# Shaping a helical minibinder against an AP complex sigma subunit

The target is the sigma subunit of a eukaryotic AP complex, an adaptor assembly that helps sort membrane proteins into transport vesicles.

Target sequence: MLKFILIISKQGQTRLAQYYDERREPTQKTSLEAELIRKVLLRGNKGCSFLDYQDFKVVYRRYLSLYFLIGIDKEENEVAILEFIHLIVETLDKYFPKVTDLDIMFNLDKVYMILDEMVVNGCIVETSKAKILEPVRLIEQHR

The site centers on a helical stretch of the target where hydrophobic M105, F106, L108, Y112 and M113 alternate with acidic D109, D116 and E117. Beside it lie a strand carrying R15 and, near the end of the chain, I139 and R143. The binder has 63 residues and presents two helices to this surface.

Starting binder: HESAEEALRRMYRLFFEALAKQEGIMEDLNRRRARAGGEEALRLKIQAYYQLIAVNDDFARRV

Here is the predicted structure of the unmutated complex.
């Protein structure tokens, strides 16, 4: 089960945060994000894409100038989550031709909607890029 | 005048602040979506998506 999805800049700033696990206090979220950012940036491209952290695992990958981090429980398949990160990036690229950091910044609402079509209550429920993007495009058309 | 990097940091901060103002509403919608089925779940999802659009529009008006 997924616990959270984070998108982090190379400069150590959170660009997007979506939590699926039980409620966390804002200070707990800030502390978690700061520690994960520090660990991931220190590793850069030299470490493996997996971290053990507290009672869960973190899977991460860099795409563009951004790091995608997914927290998962210990039973979850890390390799499948690496493939899921790739799917997220491919879906974003399909929605934003030649996706950039600026596209994400000005369209965070759409990024949250895309993630919401893919994941419900920490469970991956849709992996078809066309099916993921259909409701997002319809909402944009009928604003 | 503000540098490009400073502008990016400010814009992301403004968006997260706008989203945080809606945290109670979004949390309520998501809780209700989890308990709803069929048409009501879809209606609440659409409502949540329009809320995200409103947050983004408010952010965009300020930049």
């Amino acid at each position: 089960m997924l616990k959270f999805i984070l998108i982090i800049s190379k400069q150590g700033q959170t660009r997007l945060a979506q939590y699926y696990d039980e409620r966390r206090e804002p200070t707990q979220k800030t502390s978690l994000e700061a520690e994960l950012i520090r660990k991931v940036l220190l590793r850069g491209n030299k470490g493996c894409s997996f971290l053990d952290y507290q009672d869960f695992k973190v899977v991460y990958r860099r795409y563009l100038s951004l790091y995608f981090l997914i927290g998962i429980d210990k039973e979850e398949n890390e390799v499948a989550i690496l493939e899921f990160i790739h799917l997220i990036v491919e879906t974003l690229d399909k929605y934003f031709p030649k996706v950039t950091d600026l596209d994400i910044m000005f369209n965070l609402d759409k990024v949250y909607m895309i993630l919401d079509e893919m994941v419900v209550n920490g469970c991956i429920v849709e992996t078809s890029k066309a099916k993921i993007l259909e409701p997002v495009r319809l909402i944009e058309q009928h604003r | 005048h503000e540098s490009a990097e400073e502008a990016l940091r400010r814009m992301y901060r403004l968006f997260f602040e706008a989203l945080a103002k809606q945290e109670g509403i979004m949390e309520d919608l998501n809780r209700r979506r989890a308990r709803a089925g069929g048409e009501e779940a879809l209606r609440l999802k659409i409502q949540a998506y329009y809320q995200l659009i409103a947050v983004n529009d408010d952010f965009a008006r300020r930049v």

All structures here, and all verdicts on whether a mutation strengthens, weakens or maintains binding, come from computation rather than measurement. Each round makes one mutation in the baseline, the best design so far, and is compared with it.

## The first helix beside M105 and F106

Round 1 tries M11F in the binder's first helix, and it is predicted to diminish binding. Both the methionine and the phenylalanine rest against target M105 and F106, so the differences lie elsewhere. Binder I46 gains contact with target I139, but binder F59 leaves target F106, binder I53 leaves target R143, and binder Y49 loses a hydrogen bond to the backbone of target M113. A rigid ring may fit less easily than flexible methionine, disturbing the second helix. M11 stays.

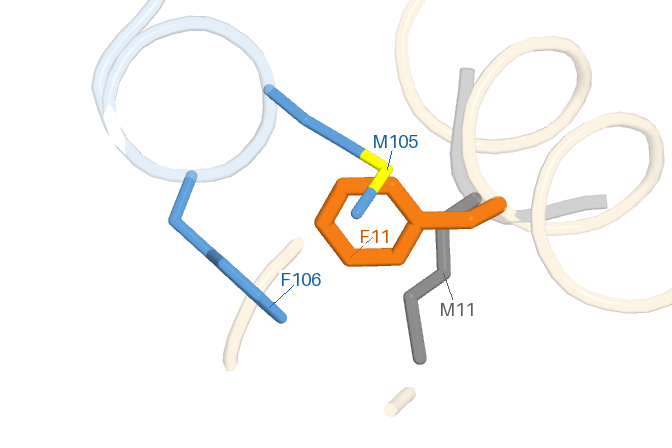
Binder M11F beside target M105 and F106, with the old side chain in gray, the new one in orange and target residues in blue. Only one of the repeated predictions is pictured each time, with dashes for its possible hydrogen bonds; the description keeps to bonds found in a majority of the models.

## The second helix along the target's helical face

In round 2, the Y49V variant is predicted to bind much more weakly. The baseline's Y49 lies against target M113, D116, E117 and I139, and hydrogen bonds to both acids and the M113 backbone. Tyrosine suits such a mixed surface because it offers a broad ring and a polar tip. Valine has neither, and the variant cannot be placed on the target with confidence.

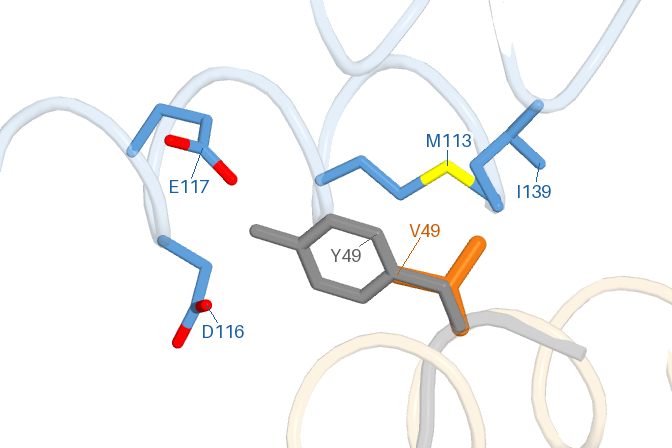
Y49V overlaid on the baseline's pose, with target M113, D116, E117 and I139.

Round 3 puts Y49D at the same position, which is computed to be strongly unfavorable. Again no reliable complex emerges. Aspartate is polar, but it gives up the ring's packing and would bring negative charge toward target D116 and E117, where the tyrosine hydroxyl can donate a hydrogen bond.

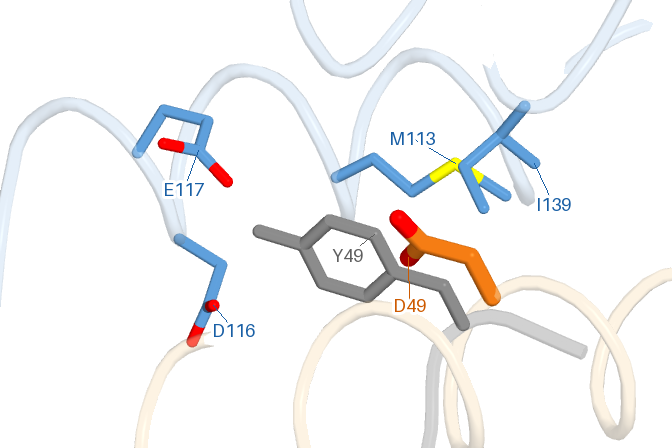
Y49D superimposed on the baseline's pose, with target M113, D116, E117 and I139.

N56I, in round 4, is predicted to diminish binding sharply. Binder N56 sits against target D109 and hydrogen bonds to the backbone of target F106. An isoleucine side chain cannot make that bond, and the variant has no dependable binding mode. The small amide probably satisfies a backbone group that a hydrocarbon would leave without a partner.

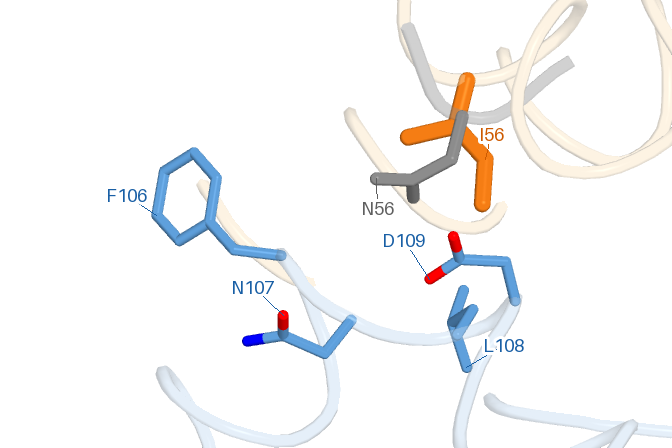
N56I overlaid on the baseline's pose, with target F106, N107, L108 and D109.

Round 5 tests F59V, near the end of the second helix, and the variant is predicted to bind more weakly. Binder F59 leans on target F106, whereas valine makes no consistent contact with the target. Both side chains are hydrophobic, so the likely problem is reach.

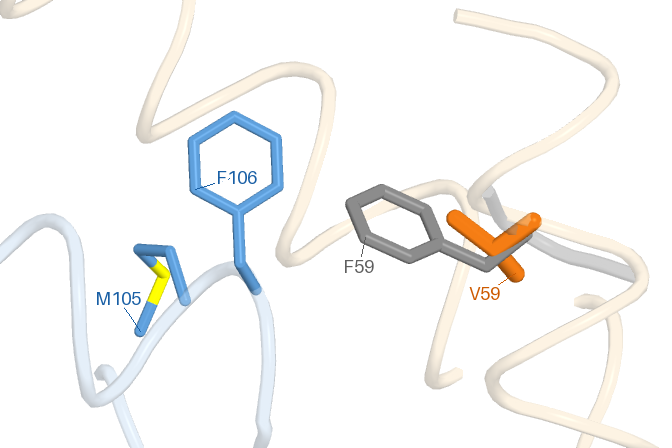
F59V near target M105 and F106.

Round 6 brings I53V, which is predicted to boost binding. Binder I53 packs against target M113, I139 and R143. Valine, one carbon smaller, only grazes those residues, along with D109 and K110. Lighter contact does not by itself explain a gain, though the smaller side chain may let the helix settle more comfortably. I53V enters the baseline.

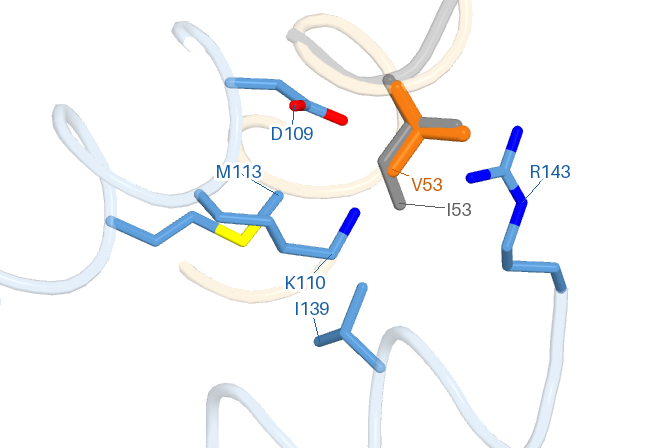
I53V among target D109, K110, M113, I139 and R143.

N56Q follows in round 7 and is computed to be highly unfavorable. Glutamine keeps the asparagine's contact with target D109 and its hydrogen bond to the F106 backbone, and adds bonds to the backbones of L108 and D109. These contacts do not account for the loss. Taken with N56I, the result suggests that the position needs asparagine's particular length as well as its polarity. Extra hydrogen bonds in a model need not mean a better design.

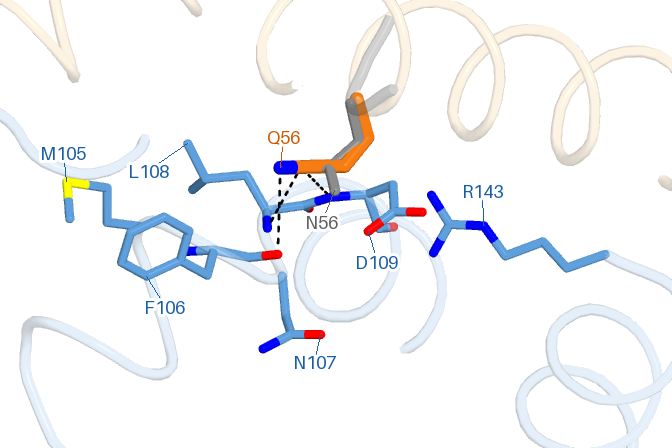
N56Q with target M105, F106, N107, L108, D109 and R143.

With Y49I in round 8, the binder is predicted to bind far more weakly. No trustworthy arrangement replaces the one in which tyrosine spans target M113, D116, E117 and I139. Isoleucine offers more hydrophobic bulk than valine but still lacks the ring and hydroxyl. All three replacements remove both features, so they cannot tell us which matters more.

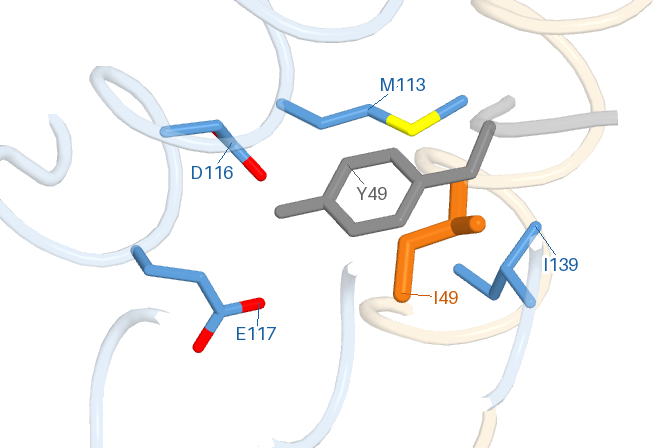
Y49I with target M113, D116, E117 and I139.

Round 9 introduces A60K, and it is predicted to boost binding greatly. Binder A60 has no lasting contact with the target, while lysine reaches F106. Lysine's charged tip sits on a long hydrocarbon stem, which can lie against an aromatic ring.

The whole binder also shifts. Its F15 gains contact with target R15 and M105, and its F16 with target Q13. Meanwhile binder E5 loses contact with target Q11 and a salt bridge to target R15, and binder R9 leaves target Q13. The gain may therefore reflect the new seating as well as the lysine's own contact. A60K joins I53V in the baseline.

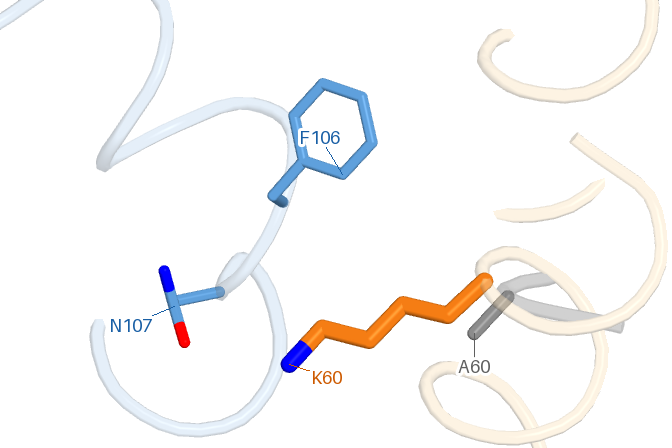
A60K beside target F106 and N107.

## Around the acidic pair D116 and E117

K45E, the mutation in round 10, is computed to be severely unfavorable. Binder K45, in the second helix, forms a salt bridge with target E117. After the charge reversal, the model finds no convincing way to dock the binder. The likely cause is that an attraction becomes a repulsion next to two target acids.

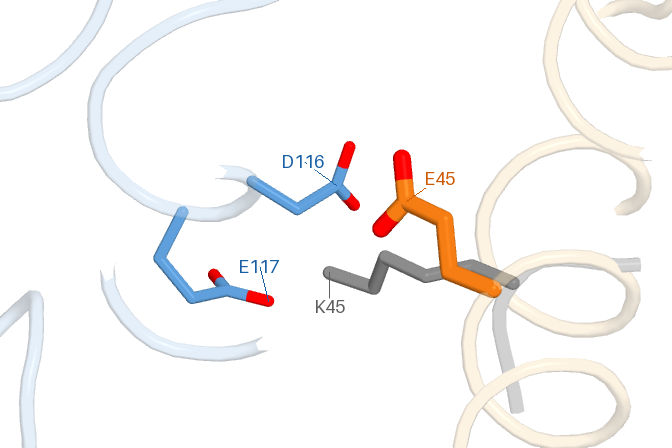
K45E superimposed on the baseline's pose, with target D116 and E117.

Round 11 makes L29E in the first helix, which is predicted to diminish binding substantially. Binder L29 just brushes target D116, and glutamate holds no stable contact there. Farther along the helix, binder Q22 loses its packing and backbone hydrogen bond with target D109. A close approach of like charges, binder E23 and target E33, also disappears, but evidently does not compensate. A new acid near D116 may push this helix out of place, so even a lightly contacting position can matter.

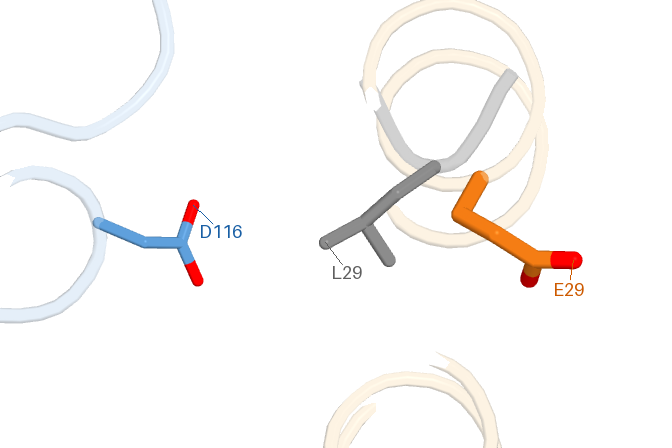
L29E near target D116.

## The first helix from Q13 to Y112

Round 12 tries F16L, which is computed to be about neutral. Binder F16 rests on target Q13, and the smaller leucine does not maintain a target contact. Although this contact appeared with A60K, it seems to contribute little of that gain. The baseline keeps F16.

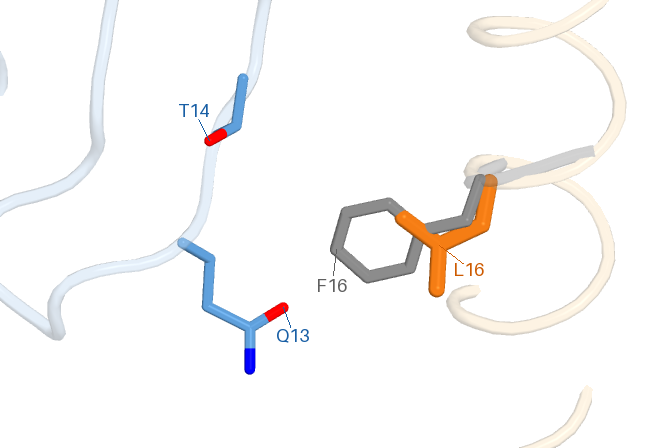
F16L near target Q13 and T14.

In round 13, Q22Y is predicted to leave binding essentially unchanged. Binder Q22 lies against target L108, D109 and Y112 and hydrogen bonds to the D109 backbone. Tyrosine touches the same residues without that bond. Elsewhere, binder L19 leaves target L108, and binder E23 loses its salt bridge to target K29. The ring's packing may offset these losses, but it brings no net advantage.

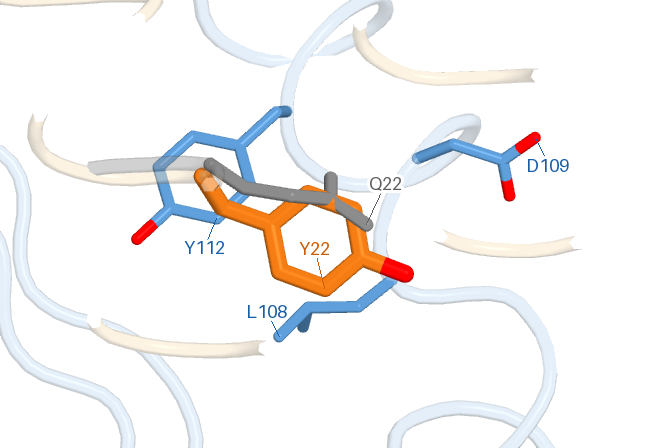
Q22Y against target L108, D109 and Y112.

The Q22K variant of round 14 is predicted to bind about as tightly as the baseline. Lysine keeps contact with target L108 and Y112 but gives up D109 altogether, forming no salt bridge despite the opposite charge. Binder L19 loses contact with target T14, and the bridge from binder E23 to target K29 again drops out. Lysine's stem presumably supplies enough packing.

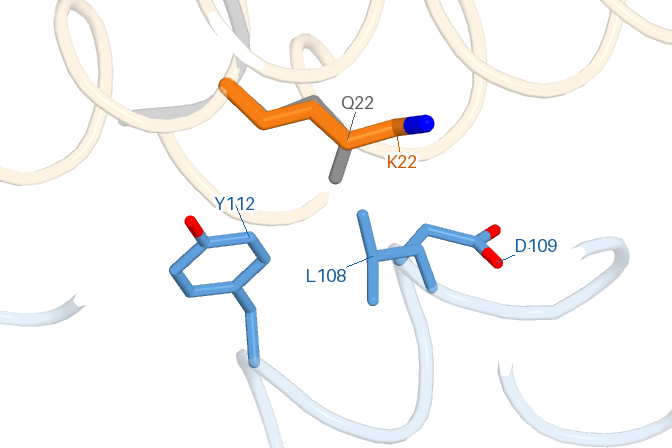
Q22K beside target L108, D109 and Y112.

Q22I, in round 15, is also computed to make little difference. Isoleucine contacts target L108 and Y112 and shows the same losses as lysine, while binder N56 gains a hydrogen bond to the backbone of target L108. Amide, aromatic, charged and aliphatic side chains thus fare alike at position 22. Their shared contact with L108 and Y112 may be all that is needed, and the bond to D109 appears dispensable. Q22 remains in the baseline.

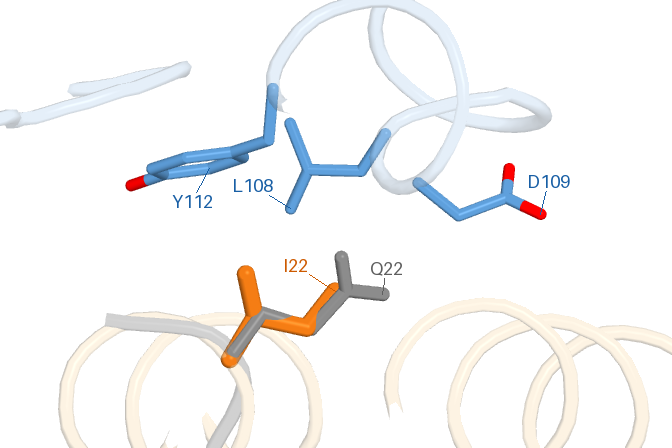
Q22I beside target L108, D109 and Y112.

## The aromatic contact at F106

Round 16 tests F59Y, which is predicted to preserve binding at roughly the same level. Tyrosine rests against target F106 just as phenylalanine does, and its hydroxyl adds no new interaction with the target. Together with the earlier F59V, this suggests that a ring large enough to reach F106 is the useful feature. F59 is retained.

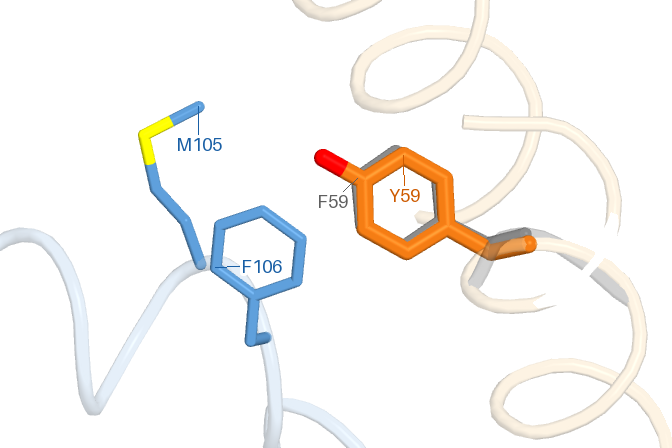
F59Y beside target M105 and F106.

## The interface as a whole

The best design carries I53V/A60K and is predicted to bind much more tightly than the starting binder, with a confidently modelled interface.

Final binder: HESAEEALRRMYRLFFEALAKQEGIMEDLNRRRARAGGEEALRLKIQAYYQLVAVNDDFKRRV

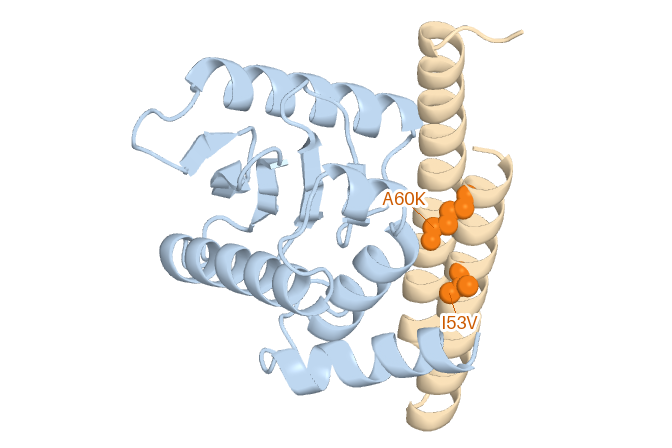
The final complex, with the target in pale blue, the binder in pale orange and the side chains that differ from the start as orange spheres.

The predictions favor a binder whose second helix closely matches the target's helical face. That means tyrosine at binder position 49, spanning target M113, D116, E117 and I139, and asparagine at 56, bonding to the F106 backbone. Between them, valine is preferred to isoleucine at 53. Target F106 is best covered by an aromatic ring at binder 59 and a long lysine at 60, with methionine rather than phenylalanine at 11.

Near target D116 and E117, the predictions favor keeping the binder's positive K45 and hydrophobic L29. Binder R33 and D57 also form modelled salt bridges, to target D116 and R143 respectively, though neither is tested by mutation. Binder position 22 accepts varied side chains, and 16 tolerates leucine. The changes to avoid are acids at binder positions 29, 45 or 49, loss of the ring at 49 or 59, and a longer or hydrophobic side chain at 56.